A binder at this site had to satisfy two kinds of chemistry at once: loops rich in leucine, proline and aromatic side chains, and neighbouring polar groups that need hydrogen-bond partners once water is displaced. The target was a dimethyladenosine transferase from Actinomycetota, possibly a single domain of it, and the binder was a nanobody. All structures and effects on binding described here were computed, and none was measured in a laboratory.

Target sequence: MSTDRVSVTRTIPAPADRIFAVLADPARHAEIDGSGTVTAARGGSRTLRQGDSFGMDMRWGLRYATRNEVVELEPDRVIAWRTLAPFPLRLLFTGRTWRYDLRPVEGGTQVTETWDVSTEAPLGRPAVRRLADSTRRSMERTLERLEAVVADGHQR

Starting nanobody: EVQLVESGGGTVQPGGSLRLSCEVSGTGFDLAAMGWDRQAPGKQRELVATIFIPGVTVYADSVKGRFAISRDKDKNTVYLEMNNLKPEDTAVYYCDVYLLNEHSVFKADSWGQGTQVTVSS

Predicted structure:
Amino acid sequence: MSTDRVSVTRTIPAPADRIFAVLADPARHAEIDGSGTVTAARGGSRTLRQGDSFGMDMRWGLRYATRNEVVELEPDRVIAWRTLAPFPLRLLFTGRTWRYDLRPVEGGTQVTETWDVSTEAPLGRPAVRRLADSTRRSMERTLERLEAVVADGHQR
Amino acid sequence: EVQLVESGGGTVQPGGSLRLSCEVSGTGFDLAAMGWDRQAPGKQRELVATIFIPGVTVYADSVKGRFAISRDKDKNTVYLEMNNLKPEDTAVYYCDVYLLNEHSVFKADSWGQGTQVTVSS
């Protein structure tokens, strides 16, 4: 198992398209974020497409913003994005990748969330890698919240 | 939670030298990089120098060969040694702290008061 990749999996009793709709809408990310740092999407609700960029307002004792690029999207099956670092940070921090894979199974959808440090530049990886344990805990919380959100608000 | 104290500014003649320092304090964060930007009267703020935690340094073209950035790993302190100072280096210099978490790397939205550097003939 690579130390540069963390995955968590949860079977959510909901169809893949309902789960994907939440993941593909940045305005819904604050509802599911297990880290407690995502506060709002910049630019409101929309359905992301391959190559789209989106921003998020963040709070981690300090306020800051992120800019993200969708690097892979297959409707109802895969969405992945990479958080872009501003200059000069992008010289060493090219962006770890957040990825969701949805696979229909008996009883619902198997959702795998992956945090991939190998997409960072080699010199930036050691610093990012140190966050793996806390990130895994946040990822588990994200999948729990995702289940709650799709059970509760499937339609609104 | 992140606090910055810049110091070391002053007035020097062209060709002179100064050493700036910035002490970063606070808990609960992981550092990605530290650095300096500056703002001259009537001008936009510009990046001067950055040092990444593994030791990689980056400089603005206008200061390459004249300025050297370094840090003290034990004290979370960053230094800027400024040599061969020119009147166009006159500005308020601000310390930058870049943080890292599971989502991103970003500039901390906390600022010190800066330190004035004046190069006058």

Residues are numbered sequentially along each chain, without an antibody numbering scheme. In the starting design, CDR2 lay against the target loop from Pro88 to Phe93, CDR1 touched target Trp60 and Phe93, and CDR3 reached the polar groups around target Ser35 and Arg96. Each variant was built on and compared with the reference, meaning the best design up to that point.

## Variant 1: P54V, N101Q

P54V with N101Q was predicted to be neutral, and the starting design remained the reference. Binder Gln101 kept the hydrogen bonds that asparagine had made to target Tyr64 and Arg96, and also reached Trp60. That gain may have been offset, since binder Leu99 and Phe106 lost the same tryptophan, and Val54 only grazed target Leu92, where proline had packed.

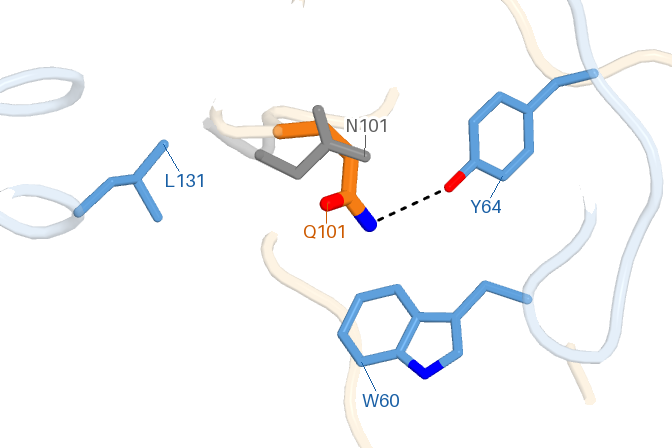
N101Q beside target Trp60, Tyr64 and Leu131, with the old side chain in gray, the new one in orange and target residues in blue. Dashes in these pictures mark polar contacts in a single prediction; the text goes by what most predictions agree on, which may be fewer bonds.

## Variant 2: P54T, V105T

The modelled interaction got stronger with P54T and V105T, and both were carried forward. Threonine has nearly the shape of valine, so binder Thr105 still fitted against target Leu89 and Phe93 while adding a hydrogen bond to Arg96. Binder Thr54 kept proline's contact with target Leu92. The new bond is a plausible cause, although the edits were not tested separately.

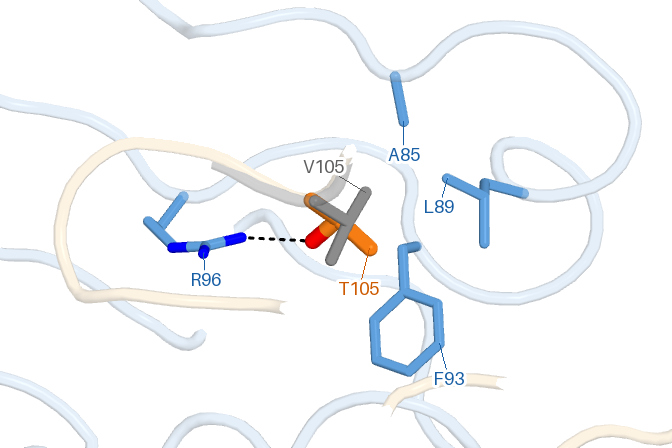
V105T among target Ala85, Leu89, Phe93 and Arg96.

## Variant 3: H103S, D109N

Combining H103S and D109N left predicted binding about the same, and neither was kept. Binder Ser103 retained the backbone hydrogen bond to target Thr83 but gave up histidine's bonds to Asp33 and Ser35 and its packing against Met58 and Trp98. Binder position 109 stayed peripheral. The contacts do not explain why these losses cost so little.

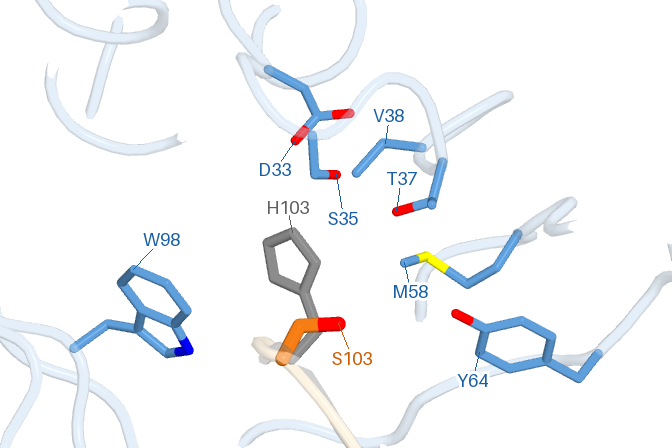
H103S with target residues including Asp33, Ser35, Met58 and Trp98.

## Variant 4: F52Y, S110Y

F52Y and S110Y were predicted to weaken binding and were dropped. Binder Tyr52 hydrogen-bonded to the backbone of target Pro88 and traded contact with Leu89 for Leu91, while binder position 110 still only brushed target Leu62. Binder Leu99 and Phe106 lost target Trp60, suggesting that accommodating the hydroxyl may have disturbed the fit elsewhere.

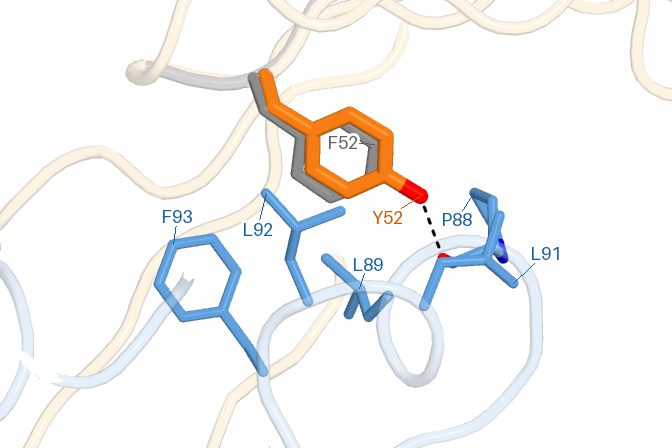
F52Y against target Pro88, Leu89, Leu91, Leu92 and Phe93.

## Variant 5: T54L, T105D

T54L with T105D was predicted to be strongly deleterious, so the reference stood. Binder Asp105 formed a salt bridge with target Arg96, but lost Leu89 and came close to the like charge of Glu120. Repulsion and the cost of dehydrating a carboxylate probably outweighed the bridge. Binder Leu54 also made only glancing contact with target Leu92, where threonine had packed.

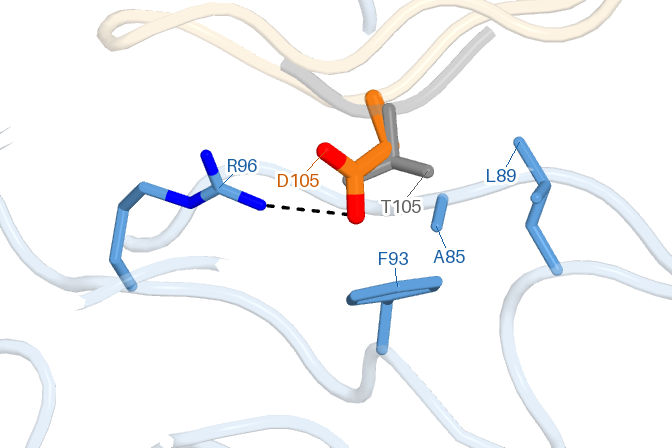
T105D beside target Ala85, Leu89, Phe93 and Arg96.

## Variant 6: T54G, F106P

With T54G and F106P the modelled interaction got weaker, and both were discarded. Lacking a side chain, binder Gly54 lost target Leu92. Binder Pro106 kept target Tyr64 but exchanged Trp60 for Leu62, and framework Leu47 came away from target Phe87 and Pro88. Glycine loosens a backbone and proline restricts it, so altered loop shapes may have contributed.

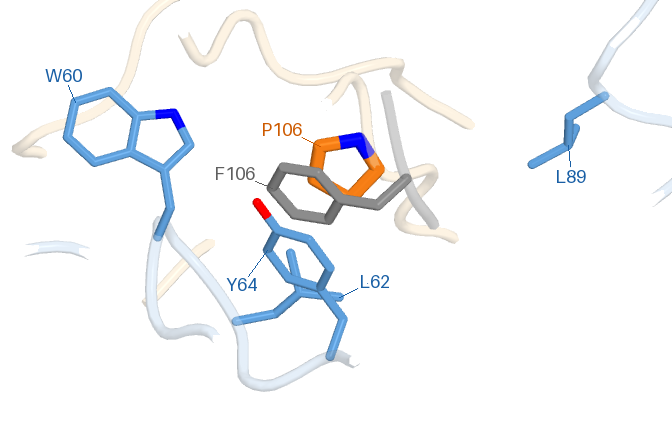
F106P near target Trp60, Leu62, Tyr64 and Leu89.

## Variant 7: A32G, F52I

The pair A32G and F52I was predicted to weaken binding greatly and was not kept. In the reference, binder Ala32 and Phe52 both rested against target Phe93, with Phe52 also covering Leu89 and Leu92. Shrinking both may have left this hydrophobic patch underfilled, but the variant could not be placed reliably enough to show new contacts.

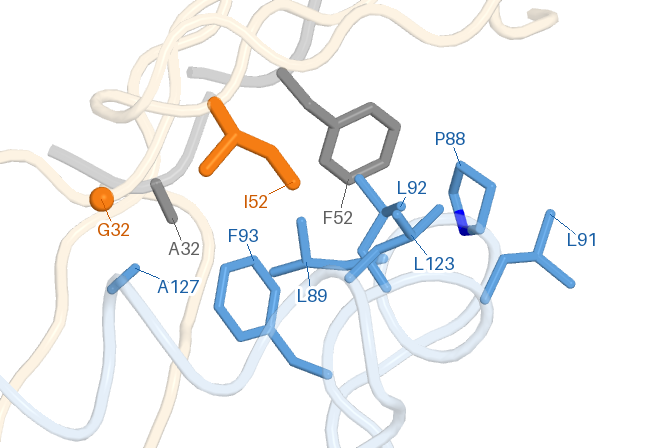
F52I and A32G with target residues including Leu89, Leu92 and Phe93.

## Variant 8: F52M, S104I, F106G

Together, F52M, S104I and F106G were predicted to be neutral, leaving the reference unchanged. Binder Gly106 lost the ring's contacts with target Trp60 and Tyr64, whereas binder Ile104 added packing against target Tyr64, Thr66, Thr83 and Leu84. Binder Met52 stayed on the target's hydrophobic loop, gaining Pro88 and losing Phe93. Gains and losses may have cancelled.

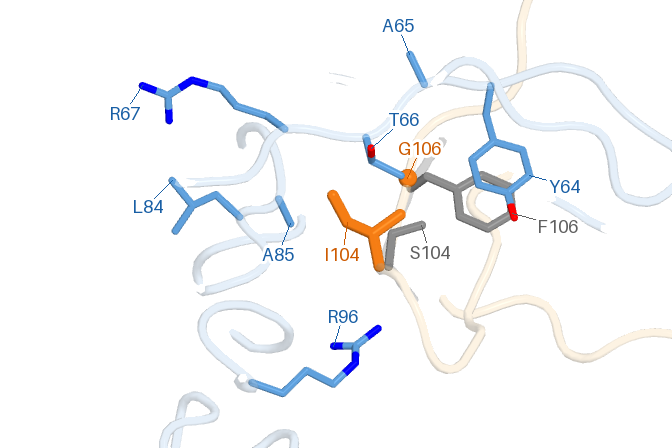
S104I and F106G near target Tyr64, Thr66, Leu84 and Arg96.

## Variant 9: F52Y, I53L

Paired with I53L, F52Y was predicted to be deleterious, and the variant was dropped. Binder Tyr52 again bonded to the backbone of target Pro88, this time keeping Leu89, and binder Leu53 settled against target Ala127. These gains do not explain the outcome. Both Tyr52 variants separated binder Leu99 from target Trp60, and their shared outcome casts suspicion on the tyrosine without isolating it.

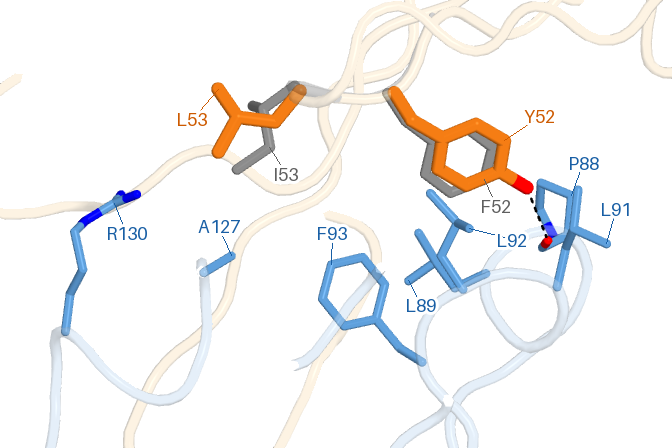
F52Y and I53L with target residues including Pro88, Leu89, Phe93 and Ala127.

## Variant 10: A32F, T50I, V56M

The modelled interaction became much weaker with A32F, T50I and V56M, and none was retained. Binder Phe32 extended beyond target Phe93 to Leu89, Gly124 and Ala127. Meanwhile, binder Ile50 barely reached target Pro88, threonine's former partner, and binder Met56 met target Leu123 instead of Leu92. The added bulk may have pushed the nanobody out of register with the loop.

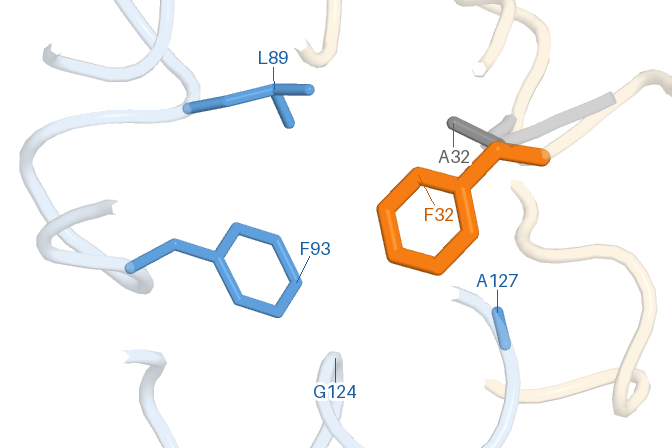
A32F among target Leu89, Phe93, Gly124 and Ala127.

## Variant 11: H103N, S104A

H103N and S104A were predicted to strengthen binding and joined Thr54 and Thr105 in the reference. Binder Asn103 kept histidine's contacts with target Ser35 and Met58 and gained a hydrogen bond to Thr37, while losing Asp33, Thr83 and Trp98. Binder Ala104 preserved the backbone bond to target Arg96 and added packing against Tyr64. A compact amide beside a small nonpolar residue seemed to suit this mixed surface.

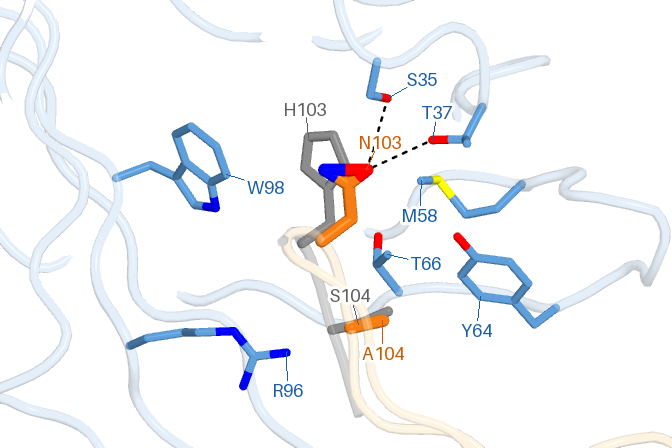
H103N and S104A near target Ser35, Thr37, Met58, Tyr64 and Arg96.

## Variant 12: N103S, D109Q

N103S plus D109Q was predicted to weaken binding, so neither was adopted. Binder Ser103 bonded to target Tyr64 in place of Ser35 and Thr37, and neighbouring Ala104 lost target Tyr64 and Arg96. Binder Gln109 made no lasting contact. Serine had been tolerated in variant 3, so its cost here may reflect losing the arrangement that Asn103 and Ala104 had provided.

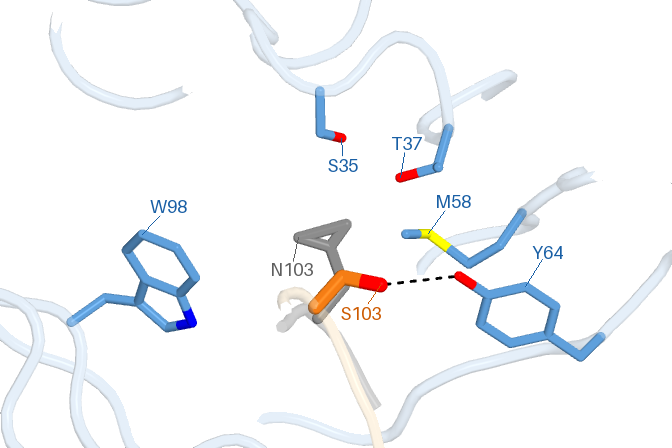
N103S beside target Ser35, Thr37, Met58, Tyr64 and Trp98.

## Variant 13: T50S, F106I

The edits T50S and F106I were predicted to be deleterious and were set aside. Without threonine's methyl group, binder Ser50 only skimmed target Pro88. Binder Ile106 still met target Tyr64, but binder Ala104 no longer did, and Phe29 lost target Leu62. Thinner hydrophobic packing is a likely explanation, though it cannot be assigned to either edit.

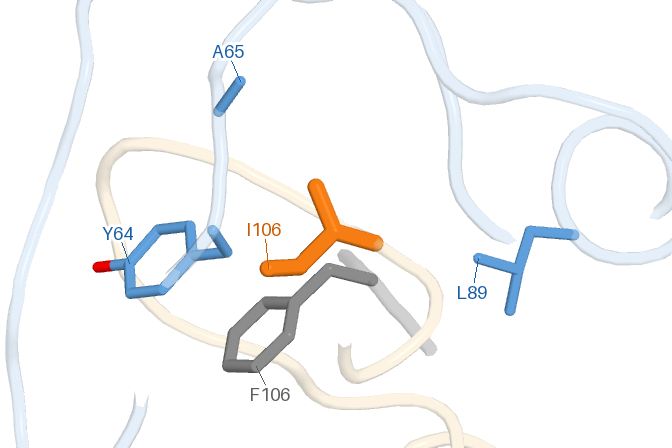
F106I next to target Tyr64, Ala65 and Leu89.

## Variant 14: A32K, T54I, A104L

Introducing A32K, T54I and A104L made the modelled interaction far weaker, and the reference was retained. No dependable bound arrangement emerged. Lysine put a charge where binder Ala32 had touched target Phe93, a plausible mismatch. Crowding by binder Leu104 near target Tyr64 is less certain, since isoleucine had fitted there in variant 8, albeit alongside Gly106.

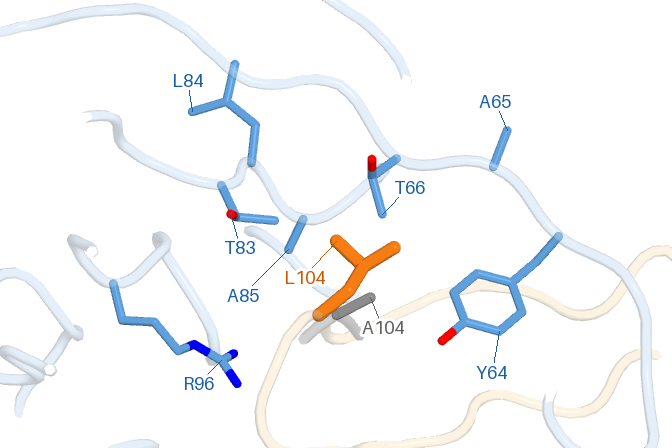
A104L with target residues including Tyr64, Thr66, Thr83 and Arg96.

## Variant 15: Y98V, N103Y, A104D

Y98V, N103Y and A104D were predicted to weaken binding sharply and were discarded. The complex was too uncertain to read, leaving only the old contacts as clues. The edits removed a binder ring from target Pro88 and Leu89, added bulk near target Ser35 and Thr37, and placed a charge by target Tyr64. Any of these could have been costly.

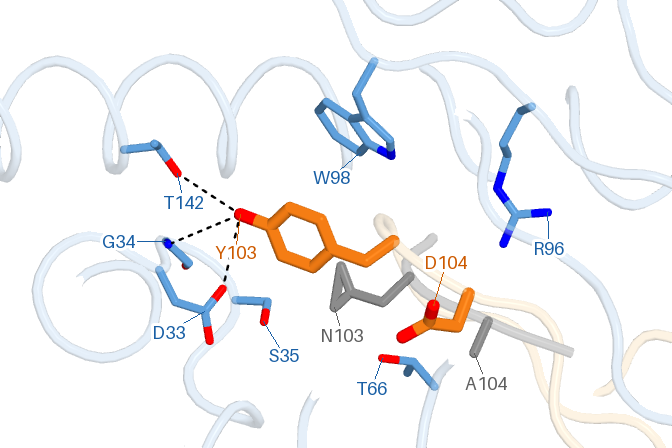
N103Y and A104D near target Asp33, Ser35, Thr66, Arg96 and Trp98.

## Variant 16: A32V, M34L, N101F

The combination of A32V, M34L and N101F was predicted to be beneficial and became the reference. Binder Phe101 exchanged a hydrogen bond to target Tyr64 for packing against Thr37 and Trp60, keeping its backbone bond to Arg96. Binder Val32 stayed on target Phe93, and Leu34, like the methionine before it, made no steady contact.

Elsewhere, binder Asp30 gained a salt bridge with target Arg130, and binder Glu102 a hydrogen bond to target Ser134. Aromatic packing against the tryptophan may have helped, but the credit belongs to the edits as a set.

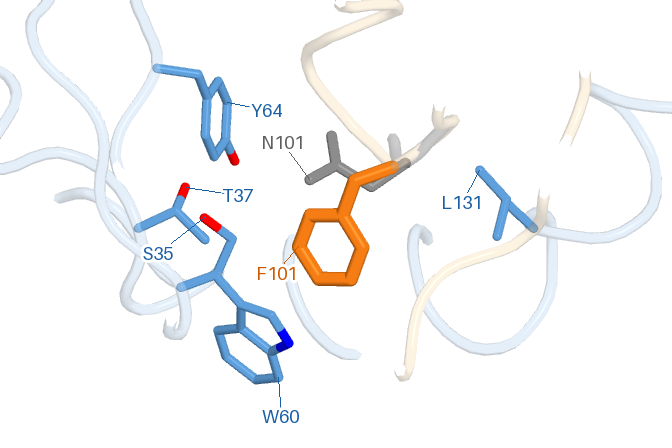
N101F among target Ser35, Thr37, Trp60, Tyr64 and Leu131.

## Variant 17: F29Y, A33I

F29Y with A33I was predicted to be highly deleterious and was not carried forward. Binder Phe29 had lain against target Trp60 and Leu62, while binder Ala33 had scarcely reached target Leu89. A hydroxyl in a nonpolar contact or extra bulk at the base of CDR1 could have been responsible, but the nanobody's position was too poorly defined to tell.

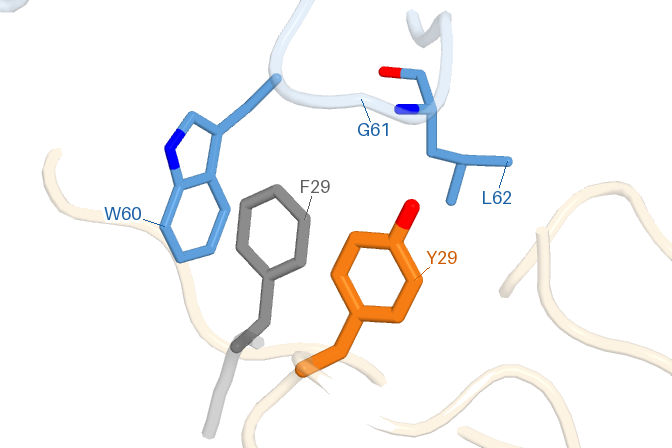
F29Y beside target Trp60, Gly61 and Leu62.

## Variant 18: V32W, T54I

After V32W and T54I, the modelled interaction was much weaker, and the reference stayed. Binder Trp32 kept target Phe93 and reached Ala127, and binder Ile54 sat more closely against target Leu92. However, binder Phe52 lost target Phe93 and binder Phe29 lost target Leu62. As in variant 10, a large ring at position 32 may have displaced its neighbours.

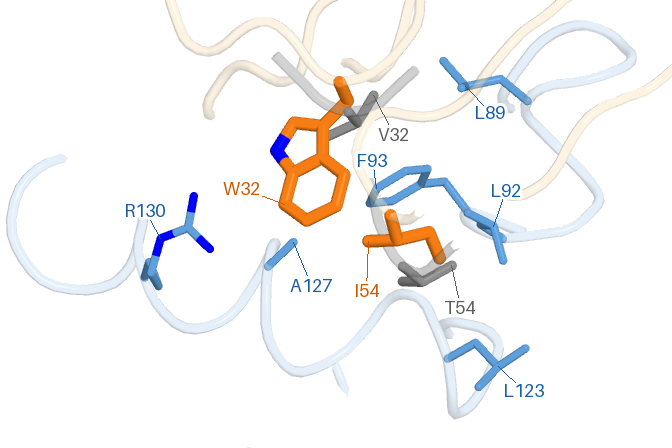
V32W and T54I with target residues including Leu92, Phe93 and Ala127.

## The resulting design

Variant 16 was the best design overall, carrying A32V, M34L, P54T, N101F, H103N, S104A and V105T. It was predicted to bind far better than the starting nanobody, with moderate confidence in the modelled interface.

Final sequence: EVQLVESGGGTVQPGGSLRLSCEVSGTGFDLVALGWDRQAPGKQRELVATIFITGVTVYADSVKGRFAISRDKDKNTVYLEMNNLKPEDTAVYYCDVYLLFENATFKADSWGQGTQVTVSS

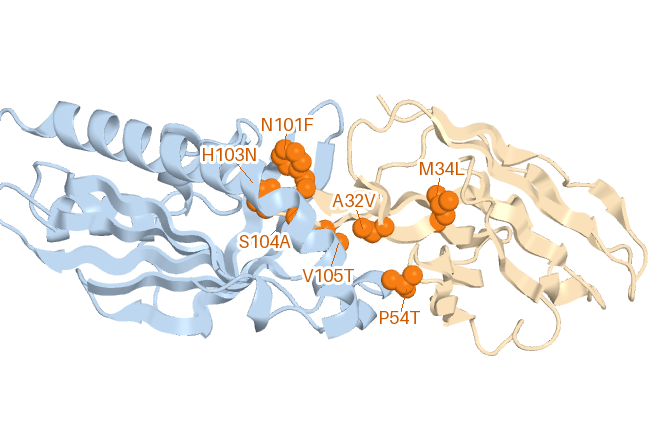
The whole final complex, with the target in pale blue, the binder in pale orange and side chains that differ from the start as orange spheres.

## What the predictions favored

Against the target's hydrophobic loop from Phe87 to Phe93, the predictions favored a close, largely nonpolar surface made of binder Leu47, Thr50, Phe52, Val58 and Tyr98, with alanine or valine at position 32. On the target's Trp60 and Tyr64 side, they favored phenylalanine at binder positions 29, 101 and 106. Binder Leu100 and Asp30 met the target helix through packing and a salt bridge respectively, though neither was varied.

In the polar region, the favored CDR3 held target Arg96 through backbone hydrogen bonds and offered mostly compact side chains: Asn103 bonding to target Thr37, Ala104 against target Tyr64, and Thr105 combining packing with a further bond to Arg96. The unedited binder Glu102 bonded to target Trp115, Ser134 and Ser138.

The predictions argued against glycine, lysine or a large ring at binder position 32, tyrosine at 52 and aspartate at 105, with the caution that each was tried alongside other edits. Several variants gained a hydrogen bond, a salt bridge or extra packing and were still predicted to bind more weakly, so a new contact is best judged by what happens to the fit around it.